Researcher: The surface this antibody Fv covers is a patch of strands, loops and a little helix on a DNA ligase, possibly just one domain of the enzyme.

Target: MVCPDCNGTLKGAGTLYSCSECGISWEILFKCEVCMNTVTQMSSCGSVSFFCDTCKHLKSRESMNKEFIRKG

Starting binder: VH: QVQLQESGPGLVKPSQTLSLTCTVSGYSITNAYAWNWIRQHPGKGLEWIGYINDDDDTNYNPSLKSRVTISRDTSKNQFSLKLSSVTAADTAVYYCARYNLGLDYWGQGTLVTVSS VL: DVVMTQSPLSLPVTLGQPASISCRSSQSLLGEFGVLYVEWFQQRPGQSPRLLIYGGSYRASGVPDRFSGSGSGTDFTLKISRVEAEDVGVYYCYQHLGDTATFGQGTKLEIK

In silico complex, binder last:
């Protein structure tokens, strides 16, 4: 994922990320791209995935809508 | 499109370290996925070796754990396998694979033969 | 430590007929929200494995709808509703609950 502010690489897991270039911290709210509802985080085998309870479907970070909230 | 390609020596002598690299194209390995190594002995089934994720956390097959190191080089978009103290029993086709909700992209595999 | 046991290990099938492959785990693979930590793979002769099913029942991209997965906490099934010639190969179940992962021993599907 790319930092909204400087286009640097974001590092993190789940919903909390930091830019490796500018150091800004971000919270990312992931929303189901089909219904726009919030999703629940799941962890398995070193990866983080999400479940949309409305759609009853597993979601990847890649497929979902993302809202970036600056934290630092 | 995402592609994975294994590379490394096809022949390794017993007691040496097997070293393989997976080069990833069309996708950054720094995204939130796990990067896996799997092997397949001649005429046999698949055996999971381990993974490294985007936080550099690793987990390994317990039967191999004492001999395995998986690492990554984000500047080259690569991740690597080292298996120490090899014997003929480590002869196999080695695959790299991406985990994203499932092991969705695999390399073509590379045969490593352990022989004198 | 999770053992995945497939049956049958060899499956001769007539073209156009259904096929069913079973996999049993030594412990429950049921996660939150009814998600199963089970995947199914196809390995055609001379090729790398291909993901067919993830999460126990979700079809991977590009996989024909004649493939389906189902299961409970310890019992899982891959079904092919109508076998085609291109379906020849070895099929694997795979678990990834917790820290480690395990493949089943494989089922070789052949055309009679």
């Amino acid at each position: 994922m790319v930092c909204p502010d400087c286009n640097g690489t974001l590092k993190g897991a789940g919903t909390l990320y930091s830019c490796s270039e500018c150091g800004i911290s971000w919270e990312i709210l992931f929303k189901c791209e089909v219904c726009m509802n919030t999703v629940t985080q799941m962890s398995s085998c070193g990866s983080v995935s999400f479940f949309c309870d409305t759609c009853k479907h597993l979601k990847s970070r890649e497929s979902m809508n993302k809202e970036f909230i600056r934290k630092g | 499109q995402v592609q994975l390609q294994e590379s490394g020596p096809g022949l390794v002598k017993p007691s040496q370290t097997l070293s393989l690299t997976c080069t990833v194209s069309g996708y950054s390995i720094t995204n939130a996925y796990a990067w896996n190594w799997i092997r397949q002995h001649p005429g046999k089934g698949l055996e999971w070796i381990g993974y490294i994720n985007d936080d550099d956390d690793t987990n390994y097959n317990p039967s191999l754990k004492s001999r395995v190191t998986i690492s990554r080089d984000t500047s080259k978009n690569q991740f690597s396998l080292k298996l120490s103290s090899v014997t003929a029993a480590d002869t196999a086709v080695y695959y790299c694979a991406r985990y994203n909700l499932g092991l969705d992209y695999w390399g073509q595999g590379t045969l490593v033969t352990v022989s004198s | 430590d999770v053992v995945m046991t497939q049956s049958p290990l060899s499956l001769p099938v007539t073209l156009g007929q259904p096929a069913s492959i079973s996999c049993r785990s030594s412990q429950s693979l049921l996660g939150e929200f009814g998600v199963l930590y089970v995947e199914w793979f196809q390995q055609r002769p001379g090729q790398s494995p291909r993901l067919l099913i993830y999460g126990g029942s979700y079809r991977a991209s590009g996989v024909p709808d004649r493939f389906s997965g189902s299961g409970s906490g310890t019992d899982f099934t891959l079904k092919i509703s109508r076998v085609e010639a291109e379906d020849v190969g070895v099929y694997y179940c795979y678990q990834h609950l917790g820290d480690t992962a395990t493949f089943g021993q494989g089922t070789k599907l052949e055309i009679k």

Modeller: Every structure and effect here is computed from a predicted complex, not measured. Numbering is sequential along each chain. Binder residues carry HC or LC, for heavy or light chain, and unlabelled residues are the target's. The template is the best design so far.

Researcher: LC His96, in CDR-L3, hydrogen-bonds to Ser44 and rests against Cys45. Does the LC H96Q variant bind less or more avidly than the starting design?

Modeller: About equally, by prediction, so the template stays. Glutamine still meets Cys45 and bonds to Ser44 through its backbone, which suggests the histidine ring is dispensable.

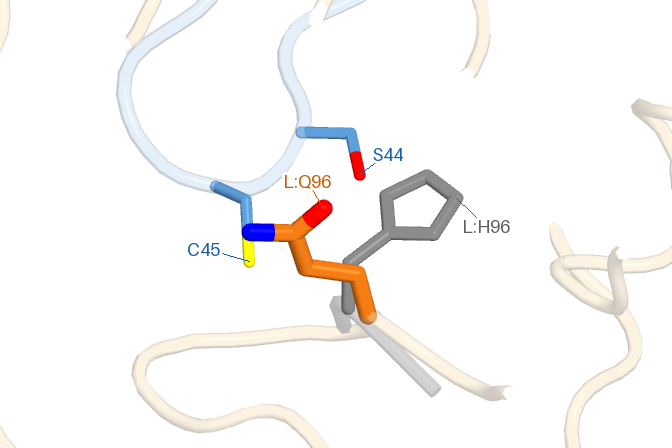
LC H96Q beside Ser44 and Cys45, with the old side chain gray, the new one orange and target residues blue. The close-ups each come from a single predicted structure, whose polar contacts are dashed; the text goes by what most predictions agree on, which may be fewer bonds.

Researcher: HC Tyr51, in CDR-H2, lies against Cys45 and Gly46 and hydrogen-bonds to the Gly46 backbone. Is binding preserved, improved or reduced after HC Y51F?

Modeller: Preserved in the model, and the template is unchanged. Phenylalanine loses the bond but covers both residues, so the ring probably matters more than the hydroxyl.

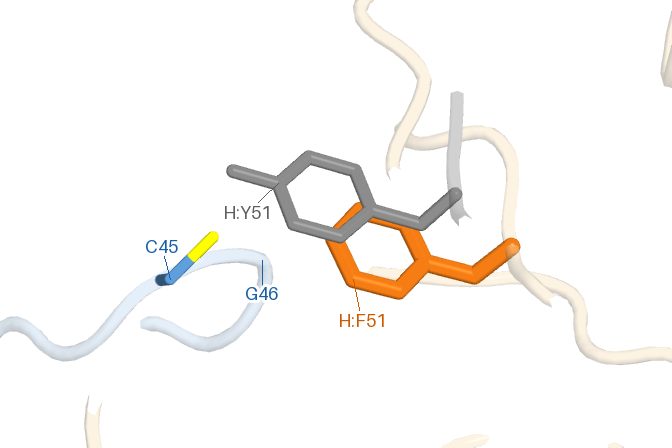
HC Y51F with Cys45 and Gly46.

Researcher: LC Tyr37, in CDR-L1, contacts Met42 and Ser44, and framework residue LC Tyr54 contacts Leu58. Is LC Y37W/Y54L likely to hurt the interaction?

Modeller: Yes, it is predicted to, and no reliable pose emerges. Tryptophan may crowd the strand, or leucine may cover Leu58 less well, but the two cannot be separated.

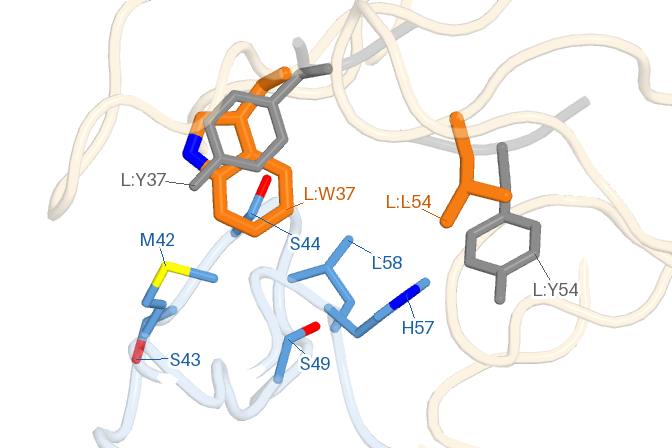
LC Y37W/Y54L near Met42, Ser44 and Leu58.

Researcher: In CDR-H3, HC Arg98 grazes Glu62 and HC Leu101 sits against Leu58, Lys59 and Ser60. With LC Tyr54 also on Leu58, what is the impact of HC R98N/L101V plus LC Y54D?

Modeller: Negative, the prediction says, with the binder's placement uncertain. Shrinking one neighbour of Leu58 and charging another could spoil that hydrophobic contact, and losing a positive charge near Glu62 may contribute.

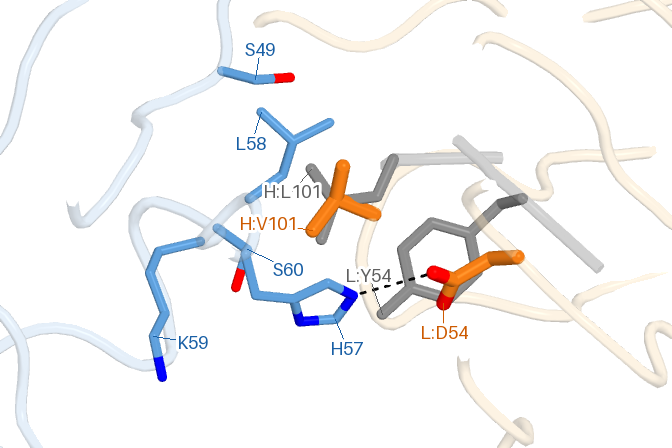
HC L101V and LC Y54D around Leu58, Lys59 and Ser60.

Researcher: HC Asn100, in CDR-H3, brushes Ser60 and Glu62. LC Tyr58, in CDR-L2, contacts His57 and Leu58 and bonds to the Lys56 backbone. Does HC N100F plus LC Y58L bind less or more avidly?

Modeller: Far less avidly, as modelled, with no dependable pose. Added bulk in CDR-H3 or the lost aromatic ring in CDR-L2 could be responsible.

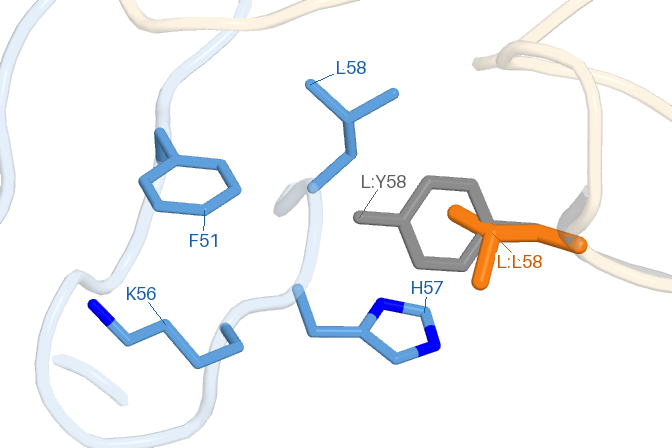
LC Y58L laid onto the template's pose, near Lys56, His57 and Leu58.

Researcher: HC Tyr99, in CDR-H3, contacts Ser47, and LC Glu32, in CDR-L1, skims Gln41 and Met42. LC Tyr58 lies along Lys56 to Leu58. What happens to binding with HC Y99E plus LC E32L/Y58F?

Modeller: It is predicted to improve, and this becomes the template. Glutamate keeps the Ser47 contact, leucine lightly touches Met42, and phenylalanine stays on His57 and Leu58 without the Lys56 bond. A nonpolar neighbour may suit Met42, but the contacts don't explain the gain or single out a mutation.

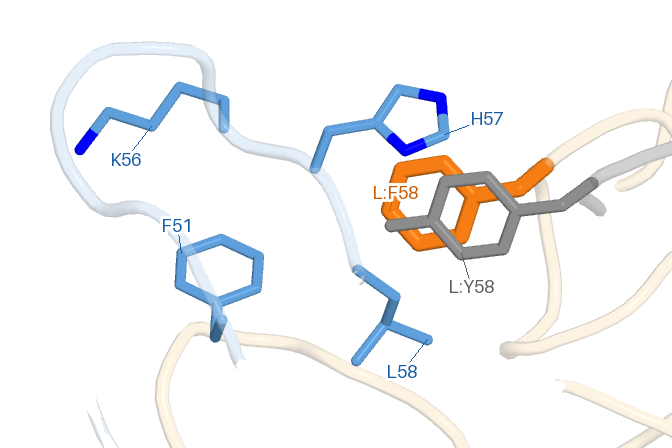
LC Y58F with Lys56, His57 and Leu58.

Researcher: HC Tyr33, in CDR-H1, now only grazes Gly46 and Ser60 to Glu62. HC Tyr51 covers Cys45 and Gly46, and HC Leu101 covers Leu58 to Ser60. Would HC Y33W/Y51E/L101D hurt?

Modeller: Yes, badly by prediction, and the model cannot settle on a pose. Two packing side chains become acids, which are costly to bury, and tryptophan adds bulk. Any of these might be the cause.

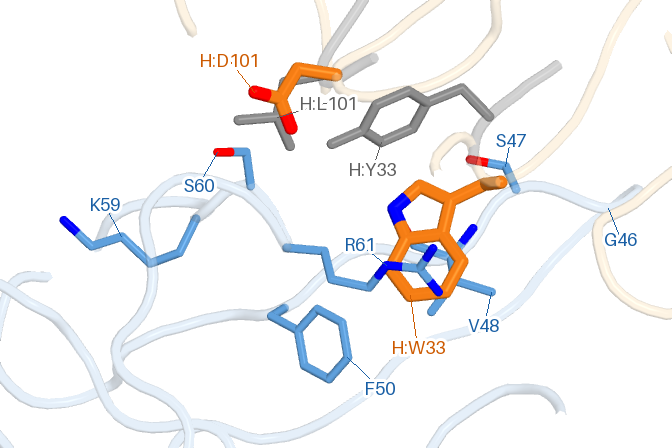
HC Y33W/L101D near Gly46, Lys59, Ser60 and Arg61.

Researcher: HC Asn53, in CDR-H2, bonds to the Gly46 backbone, while HC Tyr33 and LC Leu32 make those light contacts. How does HC Y33F/N53S plus LC L32Y affect binding?

Modeller: The computed effect is strongly negative, with no trustworthy pose. Serine may be too short to reach Gly46, though the lost hydroxyl or the larger residue beside Met42 could also matter.

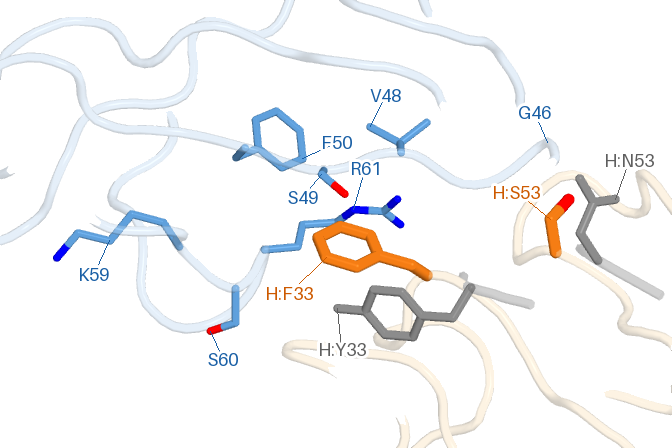
HC Y33F/N53S near Gly46, Ser60 and Arg61.

Researcher: HC Asn100 just reaches Ser60 in this template. Does HC N100K bind less or more avidly?

Modeller: Far less avidly in the prediction, which leaves the pose unresolved. This mutation stands alone, so a long, positive side chain seems to fit poorly here.

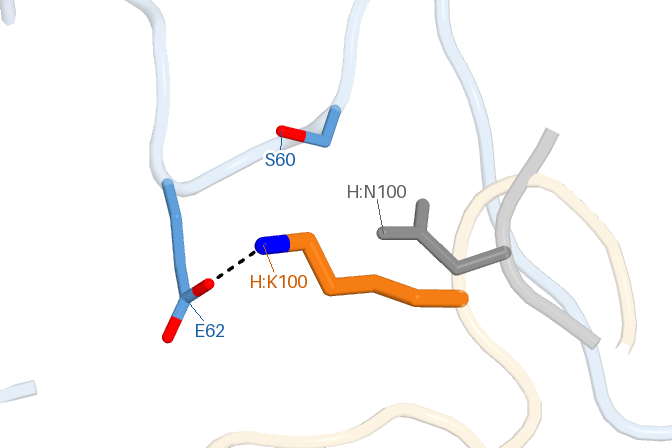
HC N100K with Ser60 and Glu62.

Researcher: At that same asparagine by Ser60, is binding preserved, improved or reduced after HC N100G?

Modeller: Improved, as computed, making this the template. Glycine only brushes Ser47, but HC Ala34 now packs against Ser47 and HC Tyr33 bonds to Glu62. The LC Gly98 backbone gains a bond to Ser44 as the LC His96 side chain loses one. Removing the side chain probably lets neighbouring loops settle closer, consistent with the poor showing of the lysine and phenylalanine variants.

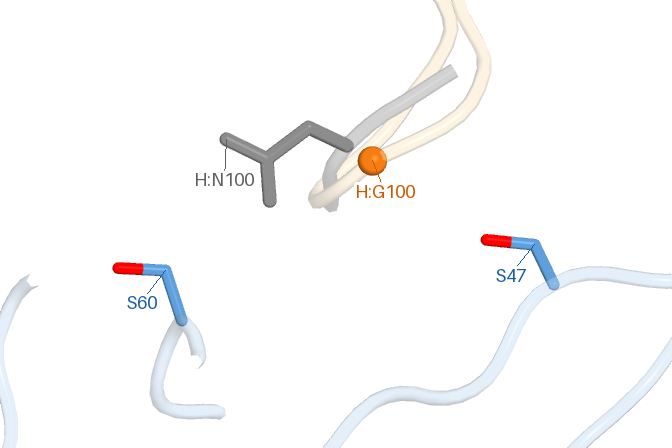
HC N100G with Ser47 and Ser60.

Researcher: HC Gly100 sits by Ser47, and LC His96 contacts Cys45 and bonds to Ser44 through its backbone. Is HC G100N plus LC H96T likely to hurt?

Modeller: Yes, predicted binding falls. Threonine makes a backbone bond with Cys45, but HC Ala34 leaves Ser47 and HC Asn53 leaves Gly46. Restoring asparagine plausibly undoes the previous gain, so threonine's own effect is unclear.

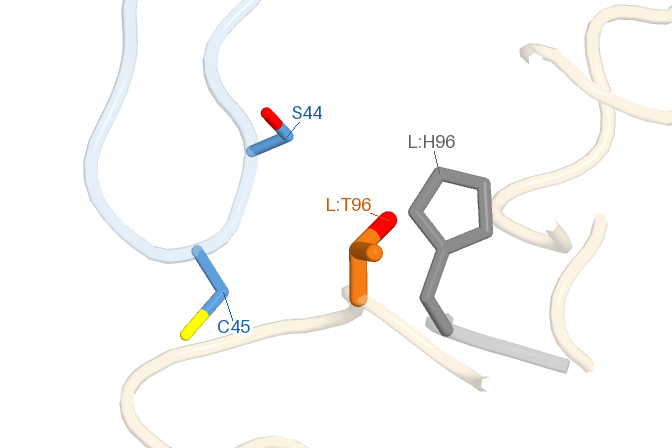
LC H96T with Ser44 and Cys45.

Researcher: HC Tyr33 now lies against Arg61 and Glu62 and hydrogen-bonds to the latter. What is the impact of HC Y33P?

Modeller: Negative in the model. Proline merely skims Gly46 to Val48, and HC Ala34 and HC Glu99 lose interactions with Ser47. A new salt bridge from HC Asp54 to Arg61 does not compensate. Proline likely cannot reach the helix and may distort the loop.

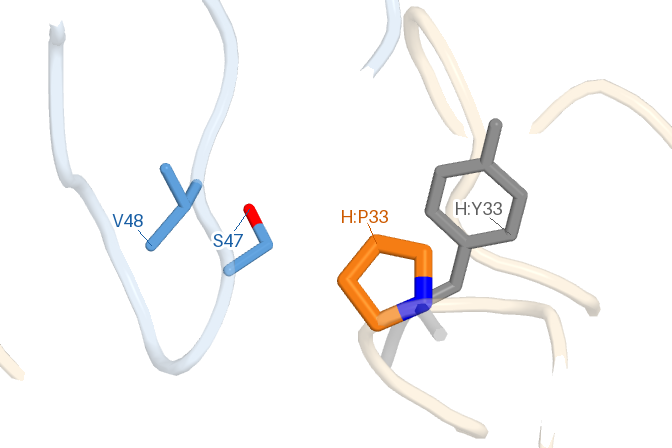
HC Y33P near Ser47 and Val48, with the old binder laid onto the new pose.

Researcher: HC Ala32, in CDR-H1, contacts Arg61, while HC Asp55, in CDR-H2, has no steady partner. Does HC A32G/D55R bind less or more avidly?

Modeller: More avidly, by prediction, and it becomes the template. Glycine grazes Tyr17 and Arg61, and arginine grazes Ala13. HC Asn31 and HC Tyr33 gain hydrogen bonds to Arg61, though HC Tyr27 loses one to Glu62. Glycine may let CDR-H1 fit around Arg61, but neither mutation is tested alone.

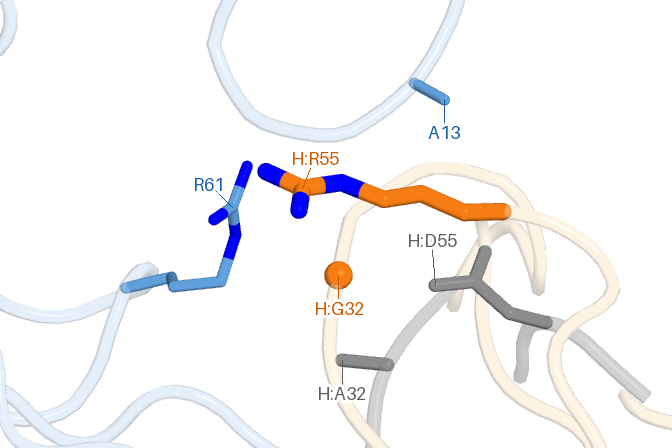
HC A32G/D55R with Ala13 and Arg61.

Researcher: HC Asp54 bonds to the Gly14 backbone. LC Phe33, in CDR-L1, rests on Thr40, Phe51 and Asp53, and LC Leu97, in CDR-L3, brushes Ser44. How does binding fare after HC D54N plus LC F33R/L97I?

Modeller: Predicted binding drops sharply, with no convincing pose. Replacing the ring beside Phe51 with a charge is a plausible cause, even with Asp53 nearby, but the other mutations may share responsibility.

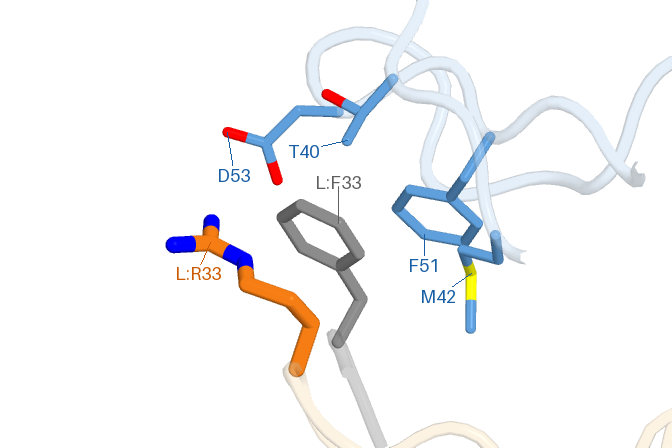
LC F33R laid onto the template's pose, near Thr40, Phe51 and Asp53.

Researcher: Would LC L97T alone hurt, at that light contact with Ser44?

Modeller: No, the modelled interaction stays about the same, so the template stands. Threonine also just brushes Ser44, whose bond to the LC Gly98 backbone gives way to one with LC His96. This side chain appears peripheral.

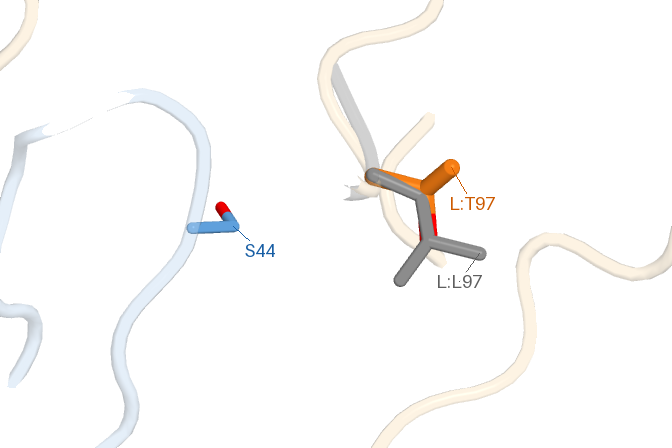
LC L97T with Ser44.

Researcher: Which design comes out best overall?

Modeller: The one carrying HC A32G/D55R/Y99E/N100G and LC E32L/Y58F. It is predicted to bind far better than the start, with moderate confidence in its interface.

Final binder: VH: QVQLQESGPGLVKPSQTLSLTCTVSGYSITNGYAWNWIRQHPGKGLEWIGYINDRDDTNYNPSLKSRVTISRDTSKNQFSLKLSSVTAADTAVYYCAREGLGLDYWGQGTLVTVSS VL: DVVMTQSPLSLPVTLGQPASISCRSSQSLLGLFGVLYVEWFQQRPGQSPRLLIYGGSFRASGVPDRFSGSGSGTDFTLKISRVEAEDVGVYYCYQHLGDTATFGQGTKLEIK

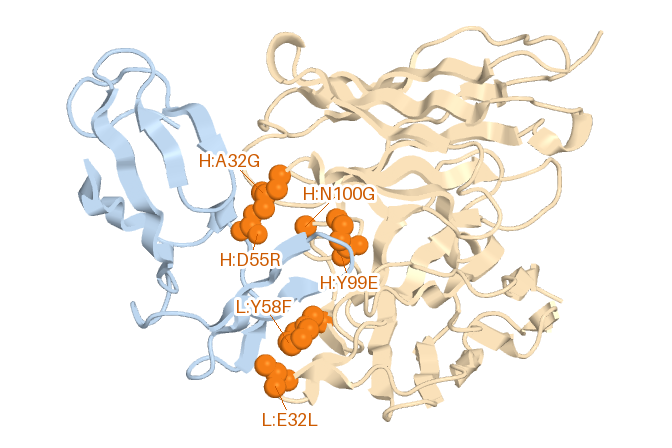
The whole final complex, with the target pale blue, the binder pale orange and side chains that differ from the start as orange spheres.

Researcher: What does this target want from a binder?

Modeller: The predictions favor nonpolar cover for its hydrophobic residues: LC Leu32, Phe33 and Val35 over Met42 and Phe51, and LC Tyr54, LC Phe58 and HC Leu101 around Leu58. The Ser44 to Ser47 turn takes backbone hydrogen bonds from CDR-L3, HC Asn53 and HC Glu99, plus an aromatic ring at HC 51. Arg61 and Glu62 suit polar partners, namely HC Asn31, HC Tyr33 and a salt bridge from HC Arg98.

Glycine at HC 100 is the clearest single preference, while LC 96 and LC 97 tolerate some change. The predictions disfavor long side chains at HC 100 and proline at HC 33. Charges in place of the packing residues around Phe51 and Leu58 also look worth avoiding, though that evidence comes only from combined mutations.